Reading an antibody interface with a Pseudoalteromonas BamE domain protein

The starting design is an antibody Fv, with heavy and light variable domains, and it has no confidently modelled position on its target. That target is an outer membrane protein assembly factor BamE domain-containing protein from an unclassified Pseudoalteromonas, possibly just one domain of it. All structures and outcomes here are computer predictions, and none is measured.

Target sequence: MKKFLLFVFLIIPTLTNASETEELKRLVISLNQHVVNLEKRVAELEQQIKSKPTNITIEKAAWRKLKRGMSFSQVRAILGEPKKIVAGYATYWYYSSQLYSSRVSFNNYEKVSGWDEPN

Starting design: VH: QVQLVESGGGVVQPGRSLRLSCAASGFTLSKYAMHWVRQAPGKGLEWVAIIMNKKDQKYYADSVKGRFTISRDNSKNTLHLQMNSLRAEDTAIYYCARDGVGEDNPDLGNAMAVWGQGTTVTVSS VL: QSVLTQPPSVSEAPRQRVTISCSGSSSDIGPNGVNWYQQFPGKAPKLLIYYNDERPSGVSDRFSGSKSGTSASLAISGLQSEDEAYYYCAAWDPITNSWVFGGGTKLTVL

Numbering runs sequentially along each chain, without an antibody scheme. Binder residues are marked heavy or light. Each step modifies, and is compared with, the incumbent, meaning the best design so far.

Step 1 makes heavy D99S and G100E in CDR-H3, where neither old residue has contacts that can be trusted. The variant scores below the starting design, which stays. Moving the negative charge along the loop still gives no settled pose, so there is no structural explanation to offer.

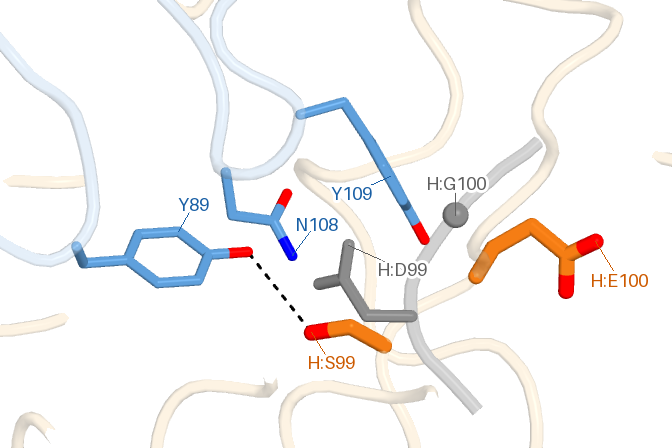
Heavy D99S and G100E with target Y89, N108 and Y109; in close-ups, old side chains are gray, new ones orange and target residues blue. Here and below, any dashes link polar atoms that lie close in one sampled model; the discussion ignores those that don't recur across predictions.

Step 2 tries heavy V101N and E103P in the same loop, again with no dependable contacts beforehand. Predicted binding is far stronger, and both replacements are kept. A confident pose appears, with heavy P103 packing against target Y109 and heavy N101 grazing it. Proline may stiffen the loop while offering the aromatic ring a nonpolar surface, but the credit belongs to the pair.

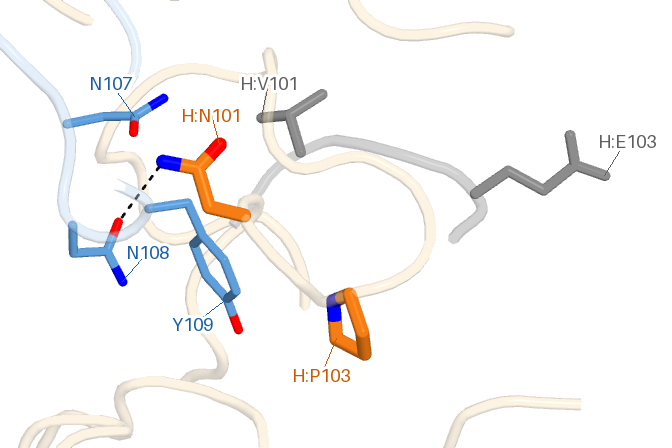
Heavy V101N and E103P with target N107, N108 and Y109, the old binder laid onto the new pose.

Step 3 is light N32L in CDR-L1. The asparagine lies against target A90 and Y92 and hydrogen bonds to target S113. This scores far below the incumbent and is dropped. Leucine packs against target Y89 and A90, and heavy N110 loses its hydrogen bonds to the backbone of target Y89 and N108. Removing the loop's polar link to target S113 may unsettle both chains.

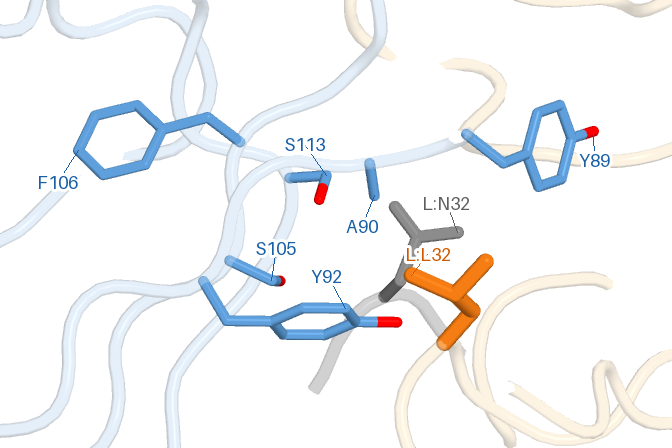
Light N32L with target Y89, A90, Y92, S105, F106 and S113.

Step 4 pairs light G30A in CDR-L1 with light N97G in CDR-L3, neither position having a steady target contact. Predicted binding is weaker, so the incumbent stands. The new residues make no steady contact either, but light Y51 loses hydrogen bonds to target R68 and N107. Adding and removing glycines may alter loop shape, an indirect effect that cannot be assigned to either replacement.

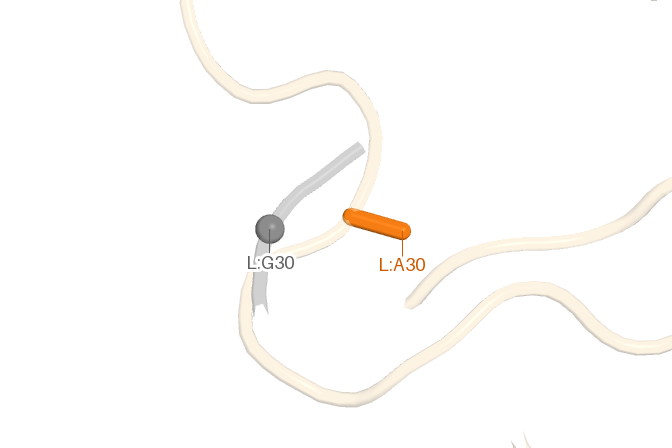
Light G30A, the old binder laid onto the new pose, with no target residue close enough to draw.

Step 5 combines heavy N101V and G102S, at CDR-H3 positions that only brush target Y109. The pair scores far below the incumbent and is discarded. The confident pose disappears, which suggests that heavy P103 does not guarantee it and that lightly touching residues can matter.

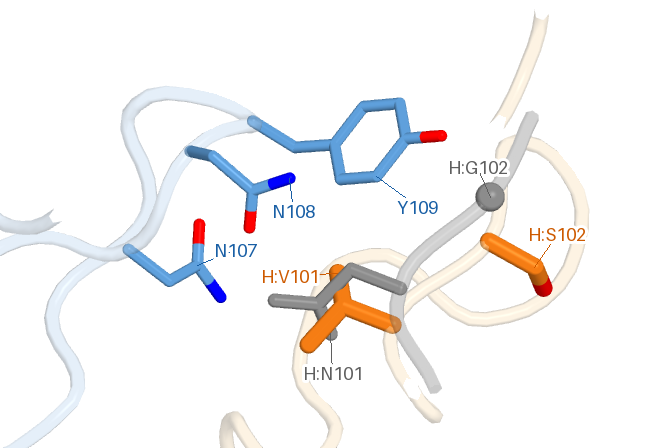
Heavy N101V and G102S with target N107, N108 and Y109.

Step 6 introduces heavy N53L in CDR-H2 and heavy G102R. Both old residues graze target Y109, and the asparagine also grazes target N108. Predicted binding is far weaker, and neither is kept. Again there is no reliable pose. Leucine gives up hydrogen bonding and arginine adds bulk and charge, so either could be responsible.

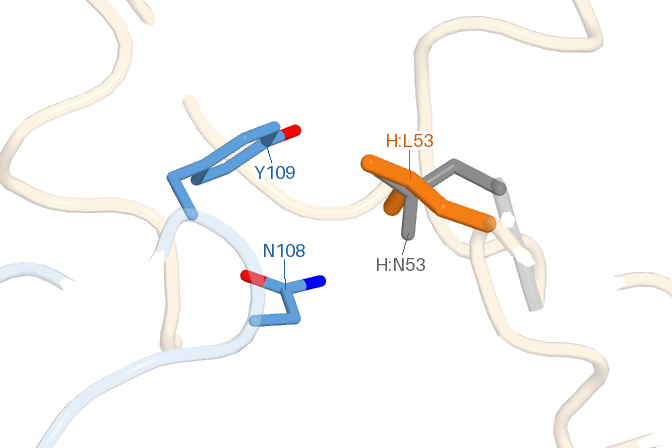
Heavy N53L with target N108 and Y109.

Step 7 makes heavy D107E in CDR-H3 and light Y51F in CDR-L2. The aspartate lightly touches target G69 and N107. The tyrosine packs against target R68 and S113, hydrogen bonding to the former through its backbone and also to target N107. Predicted binding is essentially unchanged, and the incumbent remains. Heavy E107 rests against target R68 and G69, while light F51 lies on target S105, S113 and G114 without the old hydrogen bonds. Light D53 loses its salt bridge to target R68. New packing may offset the polar losses.

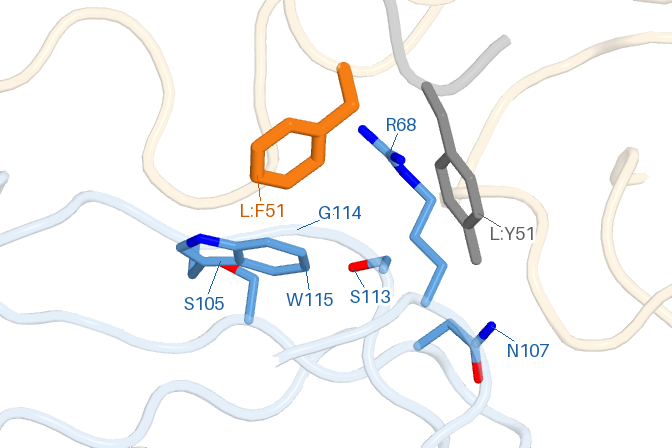
Light Y51F with target R68, S105, N107, S113, G114 and W115.

Step 8 tests heavy N53A and P106I. The asparagine skims target N108 and Y109, while the CDR-H3 proline packs against Y109 and makes a backbone hydrogen bond to target N107. The result scores below the incumbent and is set aside. Heavy A53 packs against target Y109, but heavy I106 sits by target G69 without the proline's contacts, and heavy D99 and N110 lose interactions with target Y89. A reshaped CDR-H3 is plausible, although neither replacement is isolated.

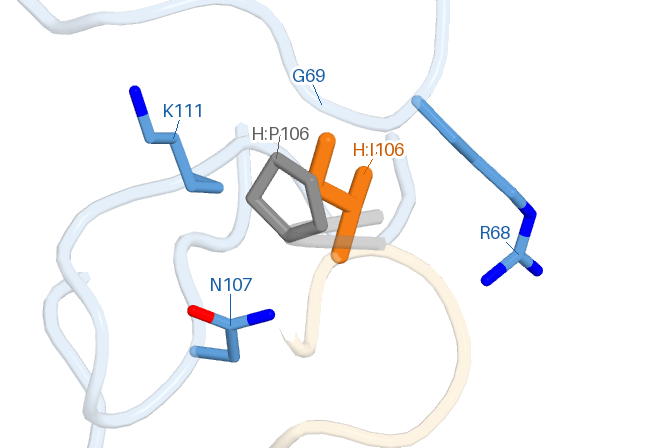
Heavy P106I with target R68, G69, N107 and K111, the old binder laid onto the new pose.

Step 9 is light G33D, at a CDR-L1 glycine with no steady target contact. Predicted binding is stronger, and this becomes the incumbent. The aspartate hydrogen bonds to target S113, while light N32 lets go of it. A carboxylate is a good acceptor for a serine hydroxyl, and it may hold this strand better than the neighboring amide does.

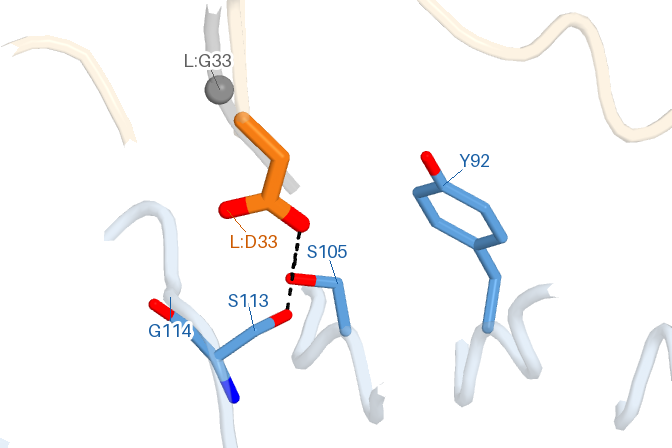
Light G33D with target Y92, S105, S113 and G114.

Step 10 combines light G30S and N32L. The glycine now grazes target Y100 and R103, and the asparagine grazes target Y92, R103, G114 and W115. Together they score above the incumbent, and both carry forward. Light S30 packs against target Y100 and makes a backbone hydrogen bond to R103. Light L32 settles against target Y92, R103, S105, G114 and W115, where aromatic rings suit its nonpolar side chain. Why the contrast with step 3? Light D33 now handles target S113, probably freeing position 32 for packing, though the serine may contribute too.

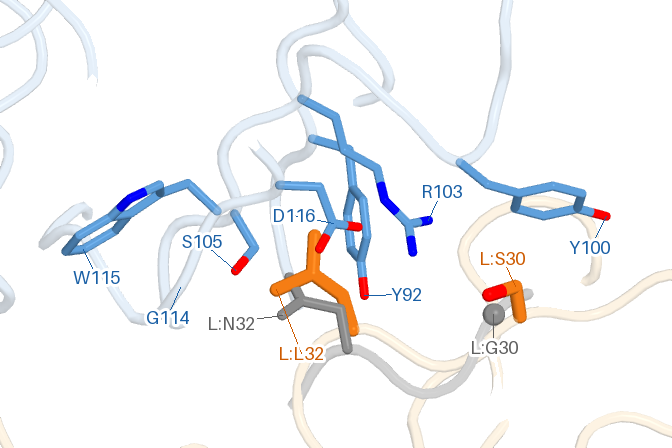
Light N32L and G30S with target Y92, Y100, R103, S105, G114, W115 and D116.

Step 11 tries heavy A33S in CDR-H1 and heavy G100S. The alanine just reaches target Y89 and N108, and the glycine has no steady contact. The variant scores about level with the incumbent and is not adopted. Heavy S33 hydrogen bonds to target N108, but heavy N53 loses its own bond there and its packing on target Y109. Heavy S100 finds no steady partner. This looks like an exchange of contacts with no net benefit.

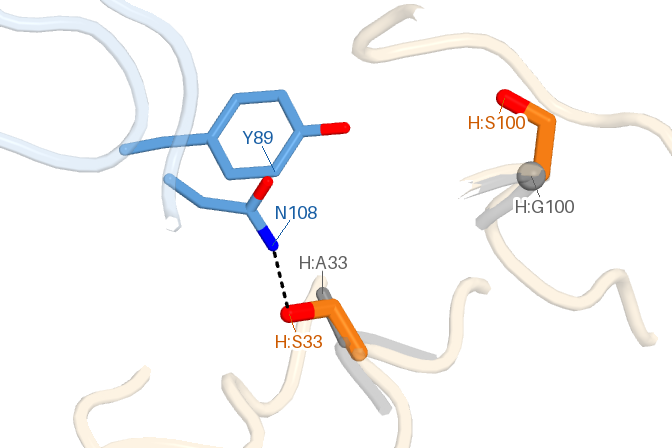
Heavy A33S and G100S with target Y89 and N108.

Step 12 makes heavy G102S alone, at a glycine that brushes target Y109. Predicted binding hardly moves, so glycine stays. Serine touches the ring just as lightly. Its tolerance here points to heavy N101V as the likelier trouble in step 5, although the light chain has changed since.

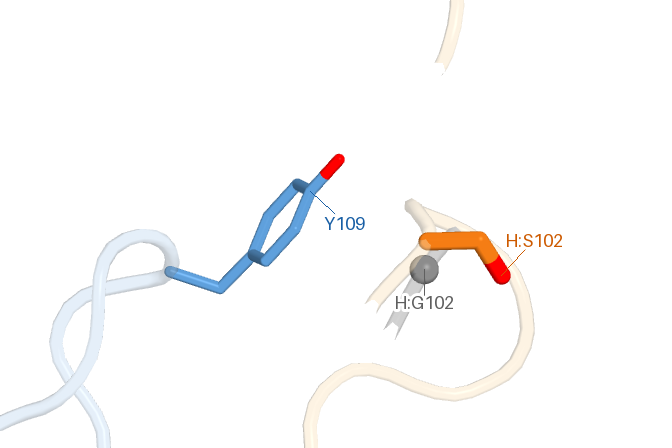
Heavy G102S with target Y109.

Step 13 is heavy D99E. The aspartate hydrogen bonds to target Y89 and N108 and packs against Y89. Predicted binding is weaker, and the aspartate is retained. Glutamate keeps those contacts, and heavy Y59 even gains contacts with target Y89, but heavy N110 loses its hydrogen bond to the target N108 backbone. The extra methylene may disturb the spacing of this polar network.

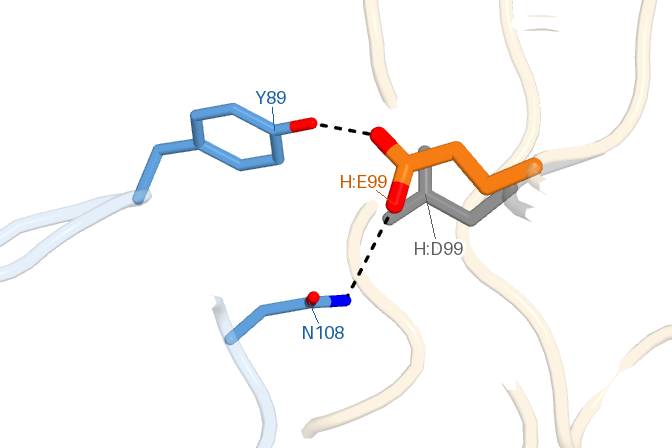
Heavy D99E with target Y89 and N108.

Step 14 makes light D33G, replacing an aspartate that now hydrogen bonds to target S105 and S113 and packs against the latter. This scores far below the incumbent and is rejected. Glycine has no steady contact, and light S30 loses its hold on target Y100 and R103. As step 3 also suggests, the leucine-bearing loop seems to need the aspartate as an anchor.

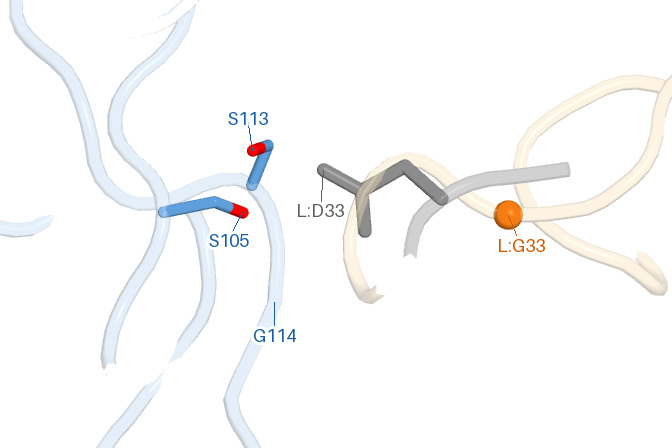
Light D33G with target S105, S113 and G114.

Step 15 combines heavy D99E with light L32N. The aspartate bonds to target Y89 and N108, and the leucine covers the patch around target Y92 and W115. Predicted binding is far weaker, leaving the incumbent in place. Glutamate behaves much as before, while light N32 trades the broad packing for a hydrogen bond to target S105, and light S30 loses its contacts. The drop exceeds that for heavy D99E alone, suggesting that leucine is valuable once light D33 is present.

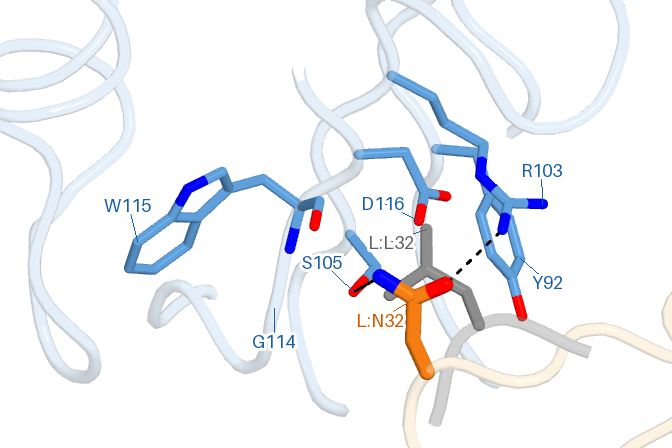
Light L32N with target Y92, R103, S105, G114, W115 and D116.

Step 16 is light I29F, at a CDR-L1 residue that only skims target Y100. It scores above the incumbent and takes its place. Phenylalanine touches that tyrosine just as faintly, so the contacts do not explain the gain. Better support of the loop from within is one possibility.

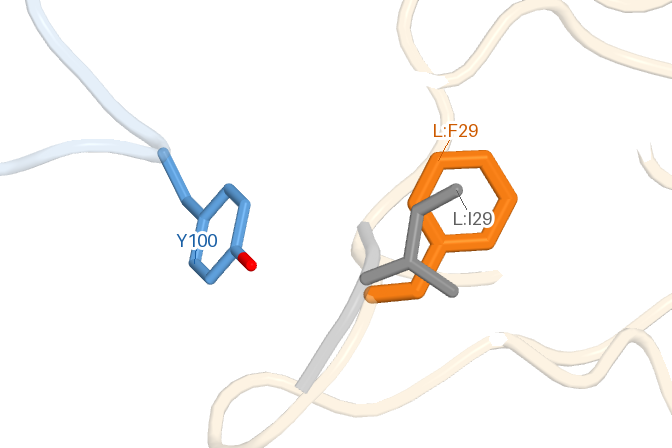
Light I29F with target Y100.

Step 17 pairs heavy N53E with light S30P. The asparagine now hydrogen bonds to target N108 and Y109 and packs against Y109, while the serine rests on target Y100 with a backbone bond to R103. Predicted binding is about the same, and neither is adopted. Heavy E53 reproduces the asparagine's contacts, and light P30 keeps the backbone bond while packing against target L99, Y100 and R103. Preserving the main interactions probably explains the tie.

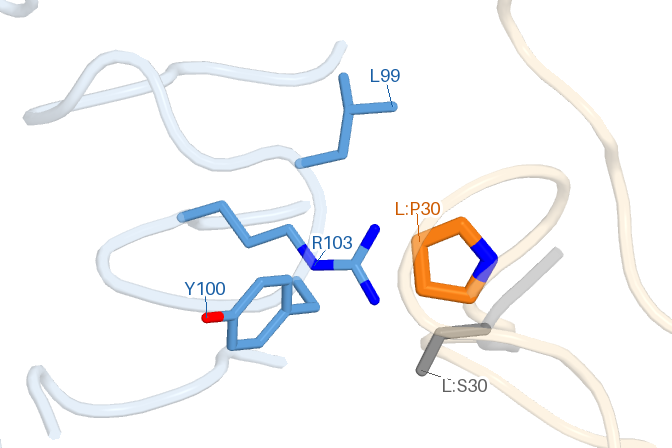
Light S30P with target L99, Y100 and R103.

The best design overall is the one from step 16, carrying heavy V101N and E103P and light I29F, G30S, N32L and G33D. Its modelled interface is confident, and its predicted binding is far stronger than at the start.

Final design: VH: QVQLVESGGGVVQPGRSLRLSCAASGFTLSKYAMHWVRQAPGKGLEWVAIIMNKKDQKYYADSVKGRFTISRDNSKNTLHLQMNSLRAEDTAIYYCARDGNGPDNPDLGNAMAVWGQGTTVTVSS VL: QSVLTQPPSVSEAPRQRVTISCSGSSSDFSPLDVNWYQQFPGKAPKLLIYYNDERPSGVSDRFSGSKSGTSASLAISGLQSEDEAYYYCAAWDPITNSWVFGGGTKLTVL

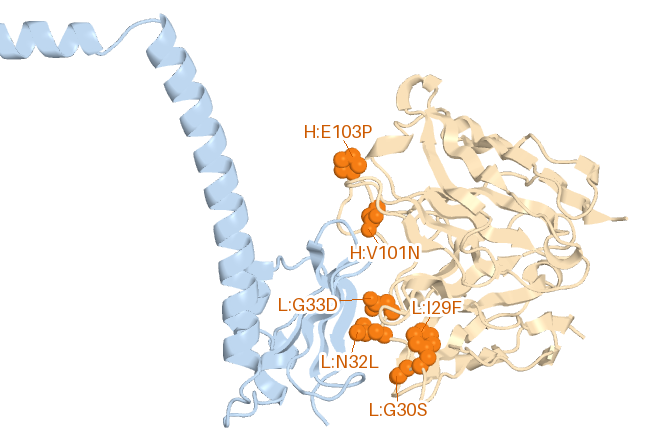
The whole final complex, with the target pale blue, the binder pale orange and side chains that differ from the start as orange spheres.

On the target loops bearing Y89, N108 and Y109, the predictions favor short polar side chains surrounded by nonpolar packing. Heavy N53, D99, N101 and N110 supply hydrogen bonds, heavy P106 lies against target Y109, and heavy I50 and M52 join light W92 and W99 around target Y89. Heavy N101 and P103 are best kept together, since they establish the pose as a pair.

On the target's strands, the predictions favor an aspartate at light 33 for target S105 and S113, with a leucine at light 32 for the Y92 and W115 patch. Phenylalanine is preferred at light 29, and light 30 appears to accept serine or proline beside target Y100. The model also pairs light D53 and E54 with target R68, and light K67 with target D116, though no replacement tests these salt bridges directly.

The predictions argue against leucine at light 32 without the neighboring aspartate, against lengthening heavy D99, and, less certainly, against valine at heavy 101 or losing the proline at heavy 106. They favor an added contact mainly when the surrounding network survives it.